The target is a sensor histidine kinase from Streptomyces.

Target sequence: MSPGARLVDDAARDAEEALAQVREVTAALYPSVLRLRGLTAALTALAEQWPLPVAVVGNLRRRLPDAVEMHAYFLVRDALSRAVHGAGAGRVRVVAELGPDLVVTVADDGTAPGHGPEPALLAAVADRVAVLEGTLTVRHTPEEGTTVRAVIPVPH

Starting binder sequence: MSEEELREAALRALRAALDDEDDPRIRRRIRAAIRALERGEEEAYDEDGDYIGVSVERTPGGTIFVVLRDEDGDLIELIVLP

Modelled complex:
């Protein structure tokens, strides 16, 4: 086995282990902040778990149904994990705004050429948005980074 | 799901995205993807001559999404619709 092949195997294994550990920790804990304080507070608390700047913007004026809050929380977690570990981003911005629909945006500044998102890493985000009967768009440029945008219908 | 059903779902997604898109560059990209899928192809060139690769994928959960890629194979857009 060549040294290069061993390095690739080690990096892939390390990335898989790190992702699995983050998912396991966050999935095993339904955050009490989400239940008690709502989505914006929970996203702010989630953002503090990352070693890079994650800005959370938004002031949802009311509580949303439990399923909406839960899936929105976890889709942001999954998009953050991709941005931090997959894109090499130095900064992430999370915006959650409630109008006729809930709009959640996770935008990162990971701009290195050839570091666009892999669709497989976005599959969980796509499935969560589909469960909520929402729409998902992901756009990437080397100049601006990646933007994940979900539009989620909410009951009035 | 058959190949034809996947293609029709992808066309619906692309047409919806085109209706919502205001950026002329991105609109040309989406139109090229639509042309490719209507012809049963996986690639096209937009009106500016830029390469657009198109693939239709399904998640393990059954969600369908369309991926647009540049000529280096890098994702430039991913679209999921309910």
């Amino acid at each position: 086995m060549s040294p290069g092949a061993r390095l690739v195997d080690d990096a892939a294994r390390d990335a898989e282990e790190a992702l699995a550990q983050v998912r396991e920790v966050t999935a095993a804990l339904y955050p009490s902040v989400l239940r008690l304080r709502g989505l914006t507070a929970a996203l702010t608390a989630l953002a503090e778990q990352w070693p890079l700047p994650v800005a959370v913007v938004g002031n949802l004026r009311r509580r949303l149904p439990d399923a909406v809050e839960m899936h929105a929380y976890f889709l942001v977690r999954d998009a953050l994990s991709r941005a931090v570990h997959g894109a090499g981003a130095g900064r992430v911005r999370v915006v959650a705004e409630l109008g006729p629909d809930l709009v959640v945006t996770v935008a990162d500044d990971g701009t290195a050429p050839g570091h666009g998102p892999e669709p497989a890493l976005l599959a969980a985000v796509a499935d969560r948005v589909a469960v909520l009967e929402g729409t998902l768009t992901v756009r990437h440029t080397p100049e601006e980074g990646t933007t994940v945008r979900a539009v989620i219908p909410v009951p009035h | 799901m058959s190949e034809e059903e996947l293609r029709e779902a992808a066309l619906r997604a692309l047409r919806a995205a085109l209706d919502d898109e205001d950026d002329p560059r991105i609109r040309r990209r989406i139109r090229a993807a639509i042309r490719a899928l209507e012809r049963g192809e996986e690639e096209a060139y937009d009106e500016d001559g830029d390469y657009i690769g198109v693939s239709v994928e399904r998640t393990p959960g059954g969600t369908i999404f369309v991926v647009l890629r540049d000529e280096d194979g890098d994702l430039i857009e991913l679209i999921v619709l309910p």

Every structure here, and every gain, loss or tie in binding, is computed rather than measured.

## Trial 1: a loop leucine

Our calculations indicate that p.Leu75Phe disfavors complex formation. In the starting design, our first baseline, the binder's loop residue Leu75 rests against the target's Pro117 and Pro119. Phenylalanine keeps Pro117 but trades Pro119 for the target's Val138 and His140. The rigid ring may fit beside the prolines less well than leucine does, though the contacts alone don't settle it. Leu75 stays.

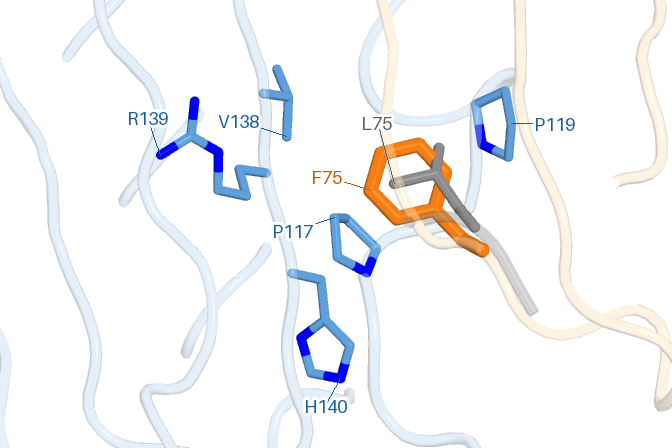
Close-up of p.Leu75Phe with the old side chain in gray, the new one in orange, and the target's Pro117, Pro119, Val138 and His140 in blue. The close-ups each come from a single predicted structure, whose polar contacts are dashed; the text follows the consensus of the predictions, so the two can differ.

## Trial 2: the fourth strand

For binding to the target, p.Val80Leu is predicted to be beneficial. Position 80 lies in the binder's fourth strand, which pairs with a target strand through backbone hydrogen bonds, here to Leu136. Valine also touches the target's Ala126 and Leu136. Leucine keeps the bond and the Leu136 contact while reaching Val129 and Ala130 on the target helix, and the binder's Phe65 picks up Ala126. Branching one carbon farther from the backbone probably lets the side chain fill this spot better. This becomes the baseline.

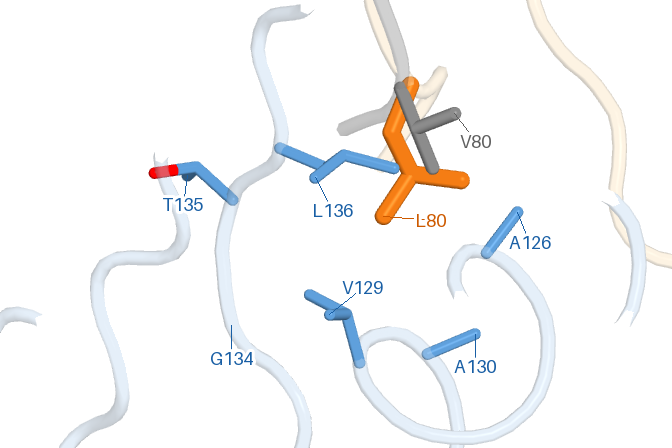
The p.Val80Leu site with target residues Ala126, Val129, Ala130 and Leu136.

## Trial 3: a charge on the pairing strand

With p.Glu77Phe, the predicted affinity goes up. The binder's Glu77 forms a salt bridge with the target's Arg139, whereas phenylalanine lies against both Arg139 and Thr137. Exposed salt bridges often earn little because water competes for both charges, so covering these side chains with something nonpolar may be the better deal.

The surroundings shift too. The binder's Arg25 and Arg69 gain salt bridges to the target's Glu143 and Glu118, while binder Thr59 lets go of target Asp127. Phe77 joins Leu80 in the baseline.

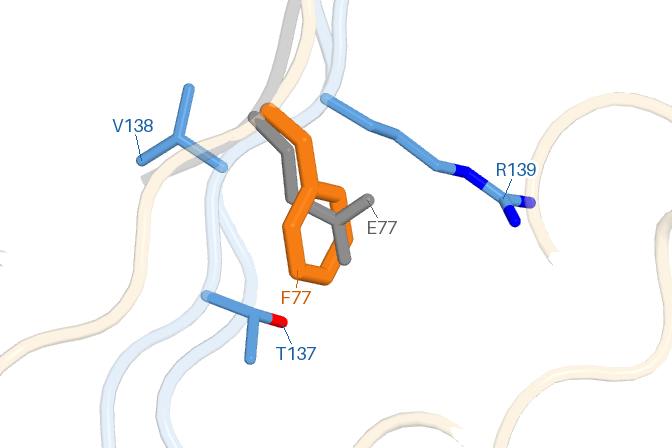
The p.Glu77Phe site with target residues Thr137, Val138 and Arg139.

## Trial 4: valine at position 80

Our calculations indicate that p.Leu80Val works against complex formation. In the current baseline, the binder's Leu80 touches the target's Ala126, Val129 and Leu136. Valine keeps the backbone bond but falls short of Val129, and the binder's Phe65 loses Ala126. This agrees with trial 2, now with Phe77 present, so Leu80 stays.

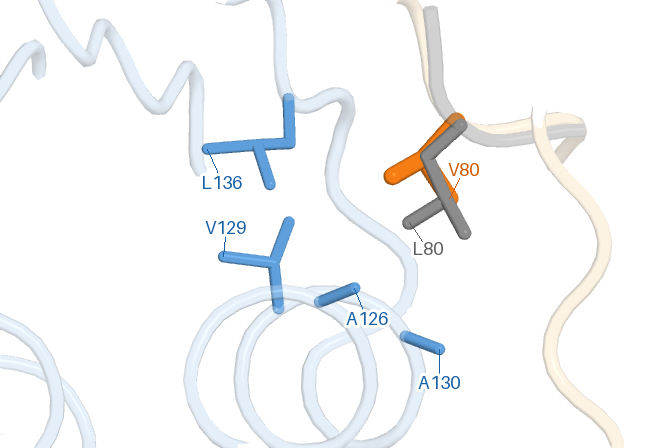
The p.Leu80Val site with target residues Ala126, Val129 and Leu136.

## Trial 5: the start of the fourth strand

For binding, p.Ile76Gln is predicted to make little difference. The binder's Ile76 engages the target through a backbone hydrogen bond to His140, and glutamine makes the same bond. A main-chain interaction needs no particular side chain, which probably explains the tolerance. The baseline keeps Ile76.

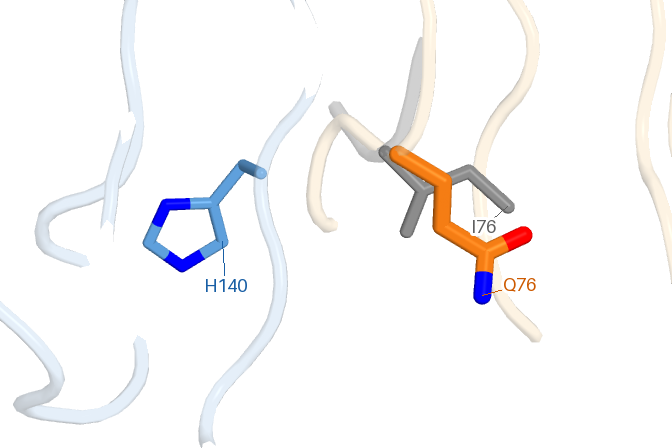
The p.Ile76Gln site with the target's His140.

## Trial 6: positions 74 and 78

With p.Asp74Asn + p.Leu78Val, the predicted affinity drops sharply. The binder's Leu78, midway along the pairing strand, nestles among the target's Pro119, Leu122 and Val138. Valine loses all that packing and retains only the backbone bond to Val138. In the preceding binder loop, Asp74 sits against the target's Gly114, which asparagine only grazes.

Emptying a hydrophobic pocket is a plausible cause, but the two mutations come together and we can't divide the blame. Neither is kept.

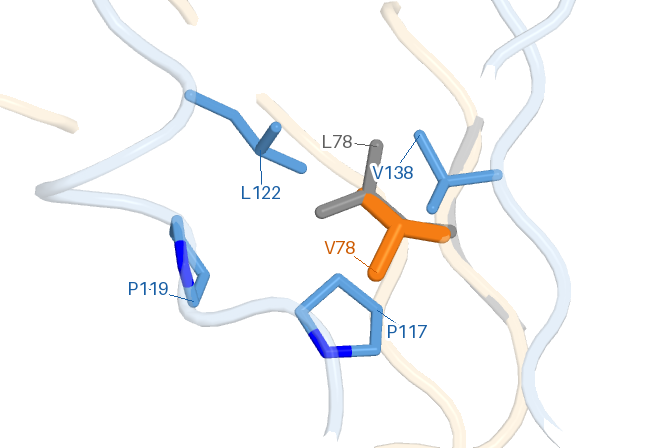
The p.Leu78Val site with target residues Pro119, Leu122 and Val138.

## Trial 7: a ring at position 78

Our calculations indicate that p.Leu78Phe makes complex formation less favorable. The ring keeps the target's Val138, including the backbone bond, but exchanges Pro119 and Leu122 for Ala126 and Leu136. The binder's Phe65 also loses its contact with target Ala126. Phenylalanine is amply hydrophobic, so the likely trouble is shape: it settles elsewhere and leaves leucine's spot unfilled. Leu78 stays.

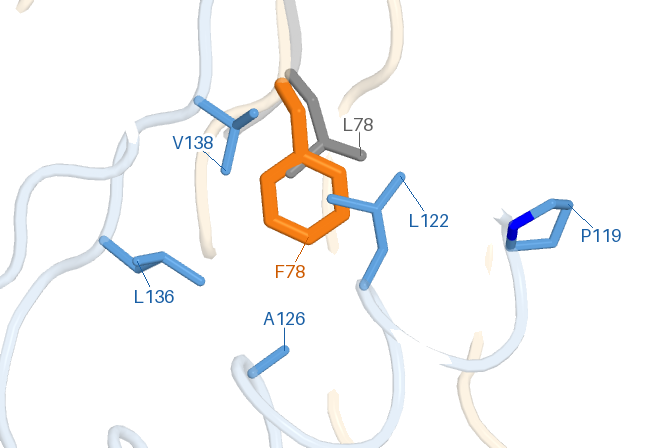
The p.Leu78Phe site with target residues Pro119, Leu122, Ala126, Leu136 and Val138.

## Trial 8: positions 76 and 77

For binding to the target, p.Ile76Gln + p.Phe77Glu is predicted to be harmful. The binder's Gln76 again preserves the backbone bond to target His140. Its Glu77 touches the target's Arg139 without recovering the original salt bridge, and the Thr137 contact is gone. Since p.Ile76Gln alone is about neutral, the glutamate is the likely culprit, consistent with trial 3. The baseline is unchanged.

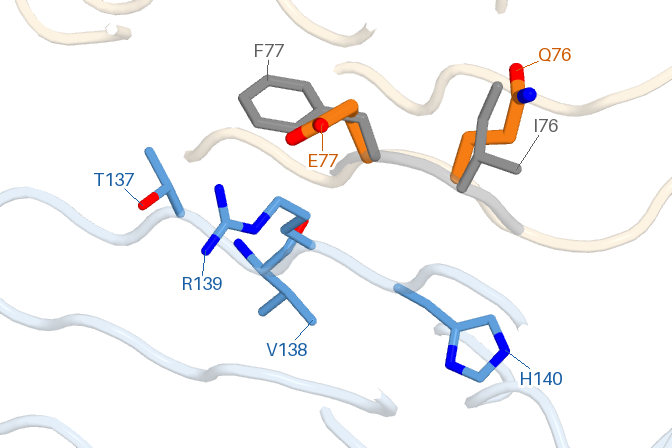
The p.Ile76Gln + p.Phe77Glu sites with target residues Thr137, Arg139 and His140.

## Trial 9: an isomer at position 78

With p.Leu78Ile, the predicted affinity falls a long way. Isoleucine still touches the target's Pro119 and bonds to the Val138 backbone, but no longer packs against Leu122 or Val138. The binder's Leu80 also slips off target Val129.

The two isomers have the same atoms, so this points to geometry. Isoleucine, like valine, branches right beside the backbone and apparently can't put its bulk where the pocket needs it. Leu78 is retained.

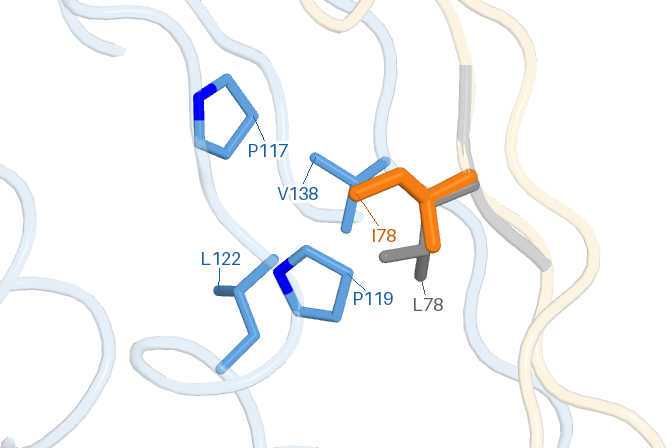
The p.Leu78Ile site with target residues Pro119, Leu122 and Val138.

## Trial 10: an arginine in the third strand

Our calculations indicate that p.Arg69Asn is roughly neutral toward complex formation. The binder's Arg69 forms a salt bridge with the target's Glu118, while the shorter, uncharged asparagine finds no lasting partner. Elsewhere, binder Thr59 regains its hydrogen bond to target Asp127. Either the bridge is worth little or such shifts make up for it. Arg69 remains in the baseline.

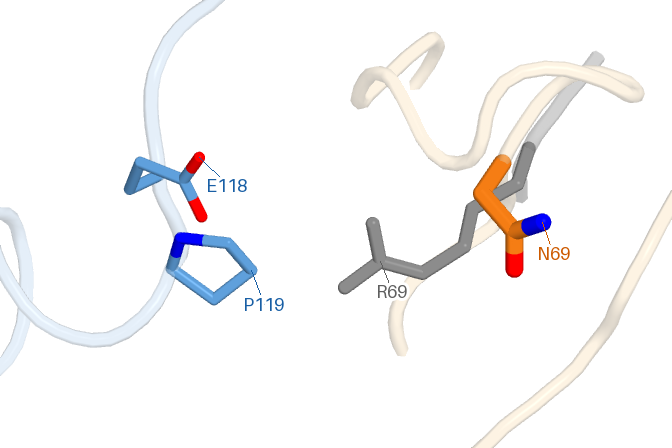
The p.Arg69Asn site with target residues Glu118 and Pro119.

## Trial 11: an amide at position 78

For binding, p.Leu78Asn is predicted to be severely harmful. The model no longer places the binder on the target with any confidence, so there are no new contacts to interpret. Asparagine resembles leucine in outline, but putting its amide among the target's Pro119, Leu122 and Val138 would presumably strip away water without offering hydrogen bonds in return. Leu78 stays.

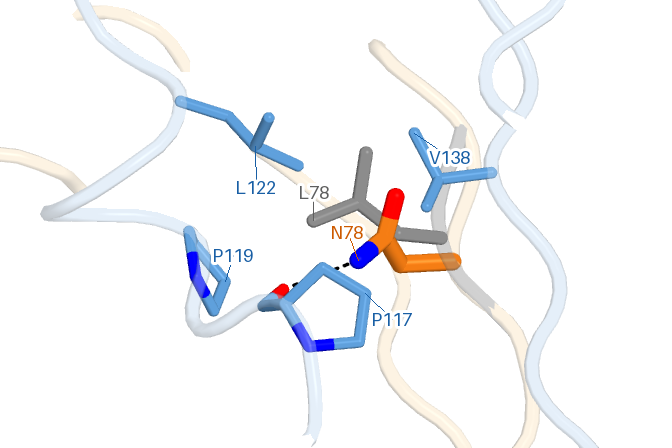
The p.Leu78Asn site with target residues Pro119, Leu122 and Val138.

## Trial 12: an acid in the second strand

With p.Glu57Asp, the predicted affinity is essentially flat. The binder's Glu57 only brushes the target's Pro119, and aspartate, one carbon shorter with the same charge, makes no persistent contact. There seems to be little to lose here. The baseline keeps Glu57.

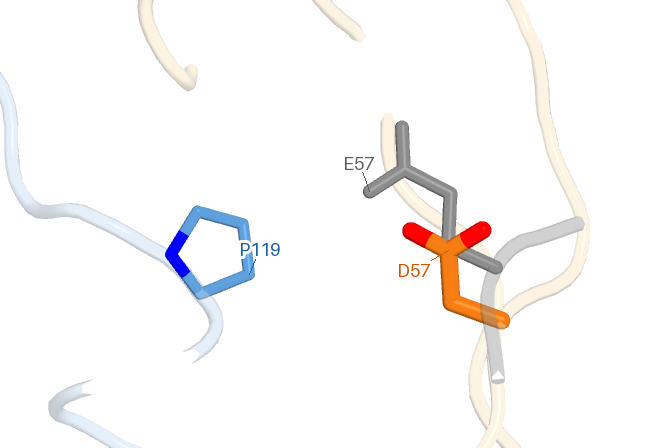
The p.Glu57Asp site with the target's Pro119.

## Trial 13: an amide at position 80

Our calculations indicate that p.Leu80Asn neither favors nor disfavors complex formation appreciably. Asparagine gives up leucine's contacts with the target's Ala126 and Val129. In exchange, it hydrogen-bonds to the target backbone at Gly134 and Leu136 and lies against Thr135 and Leu136, with the strand pairing intact.

Those bonds probably compensate for the lost packing. Position 80 thus seems to offer two options, reaching the helix or bonding to nearby backbone, and valine exploits neither fully. With no gain, Leu80 stays.

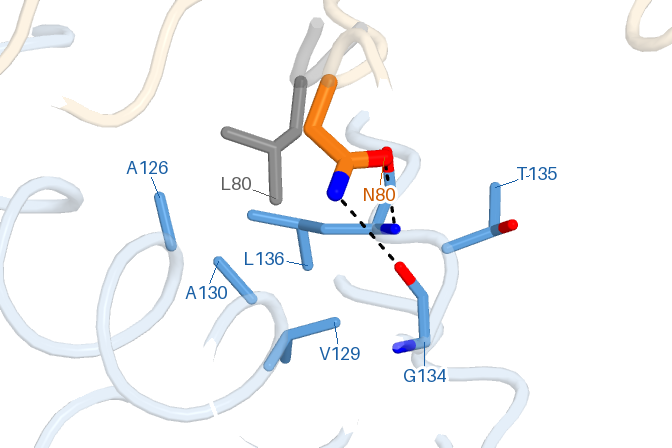
The p.Leu80Asn site with target residues Ala126, Val129, Gly134, Thr135 and Leu136.

## Trial 14: leucine at position 77

For binding to the target, p.Phe77Leu is predicted to be inconsequential. Leucine still lies against the target's Arg139, although both it and the binder's Ile79 lose touch with Thr137. So neither the aromatic ring nor the Thr137 contact looks essential. What phenylalanine and leucine share, and glutamate lacks, is a bulky, uncharged surface to lay against the arginine. Phe77 is retained.

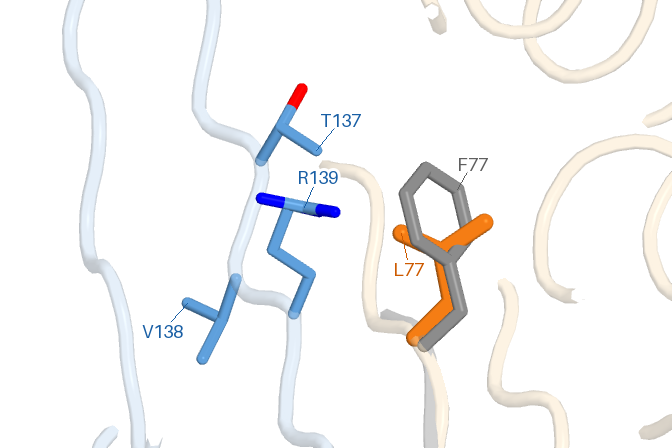
The p.Phe77Leu site with target residues Thr137 and Arg139.

## Trial 15: a valine in the third strand

With p.Val67Ala, the predicted affinity holds about level. The binder's Val67 touches the target's Pro119, which alanine is too short to reach reliably. Binder Phe65 also loses target Pro119 and Ala126, while binder Arg29 and Thr59 gain hydrogen bonds to the target's His140 backbone and Asp127, respectively. The lost packing may be minor, or offset by these bonds. Val67 stays.

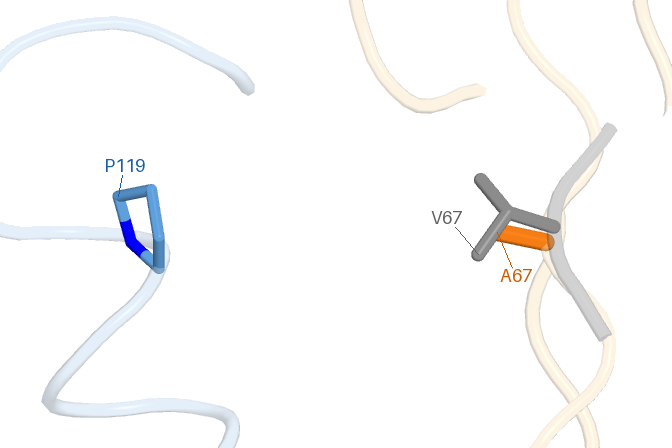
The p.Val67Ala site with the target's Pro119.

## Trial 16: lysine at position 69

Our calculations indicate that p.Arg69Lys leaves complex formation about as favorable as before. Lysine keeps the positive charge but doesn't sustain the salt bridge to the target's Glu118, and binder Thr59 again bonds to target Asp127. Together with trial 10, this suggests that the bridge is dispensable. The baseline is unchanged.

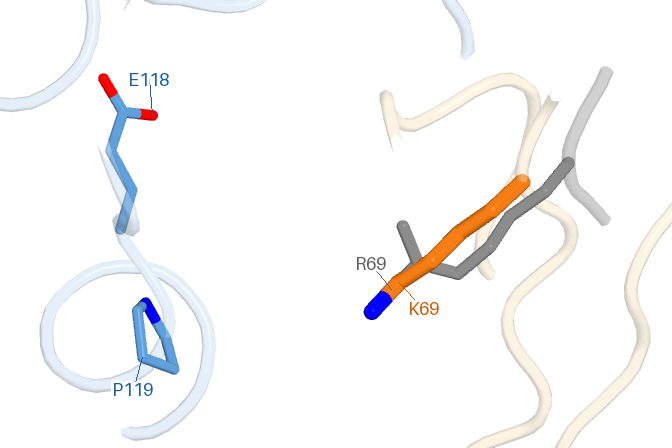
The p.Arg69Lys site with target residues Glu118 and Pro119.

## Trial 17: positions 23 and 65

For binding, p.Asp23Asn + p.Phe65Tyr is predicted to be beneficial. The binder's loop residue Asp23 sits near the target's Glu144, another negative charge. Asparagine removes that pairing and only skims the target's Thr141 and Glu144. In the binder's third strand, Phe65 touches target Pro119, Leu122 and Ala126, whereas tyrosine keeps only Ala126.

Nearby, binder Thr59 bonds to target Asp127 and binder Thr63 settles against Ala126 and Asp127, while the salt bridges from binder Arg25 and Arg69 disappear. Relief of charge repulsion is a reasonable explanation, but neither mutation is tried alone, so neither can take the credit. Both enter the baseline.

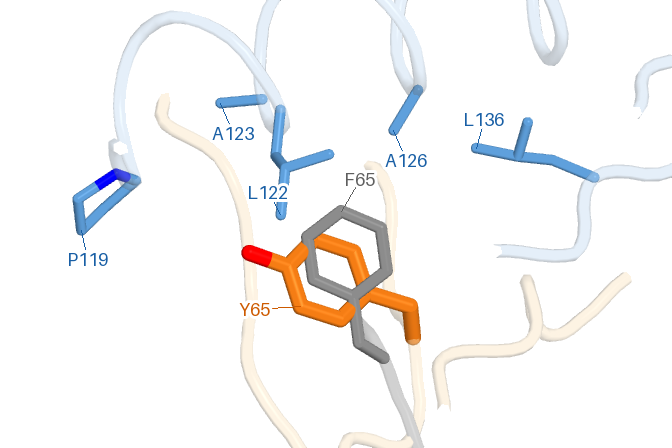
The p.Phe65Tyr site with target residues Pro119, Leu122 and Ala126.

## The resulting design and what the target wants

The best design overall carries p.Asp23Asn + p.Phe65Tyr + p.Glu77Phe + p.Val80Leu. Its predicted binding is far better than the starting design's, and its interface is modelled with confidence.

Final binder sequence: MSEEELREAALRALRAALDDEDNPRIRRRIRAAIRALERGEEEAYDEDGDYIGVSVERTPGGTIYVVLRDEDGDLIFLILLP

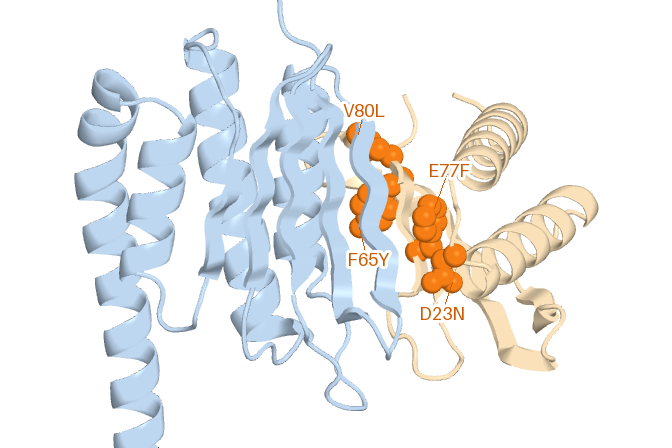
The whole final complex, with the target in pale blue, the binder in pale orange, and side chains that differ from the start as orange spheres.

The predictions favor a binder strand that pairs with the target's edge, with positions 76, 78 and 80 making backbone bonds to target His140, Val138 and Leu136. Binder position 78 is the most demanding. It wants leucine, which in the final model packs against the target's Leu122, Leu136 and Val138. Binder position 80 does well with leucine reaching the target helix, or about as well with asparagine bonding to the backbone. Position 77 prefers a nonpolar side chain, phenylalanine or leucine, against the target's Arg139.

Around that core, the final model has binder Leu75 on target Pro117 and Val138, binder Tyr65 on target Ala126, binder Thr59 and Thr63 hydrogen-bonding to target Asp127, and binder Glu21 in a salt bridge with target Arg139. The threonines and Glu21 are never mutated, so their worth is untested, and Asn23 and Tyr65 are supported only as a pair. Binder positions 57, 67, 69 and 76 tolerate the substitutions tried.

On the binder, the predictions argue against phenylalanine at 75, glutamate at 77, valine at 80 and, above all, replacing Leu78 with a polar, aromatic or beta-branched side chain.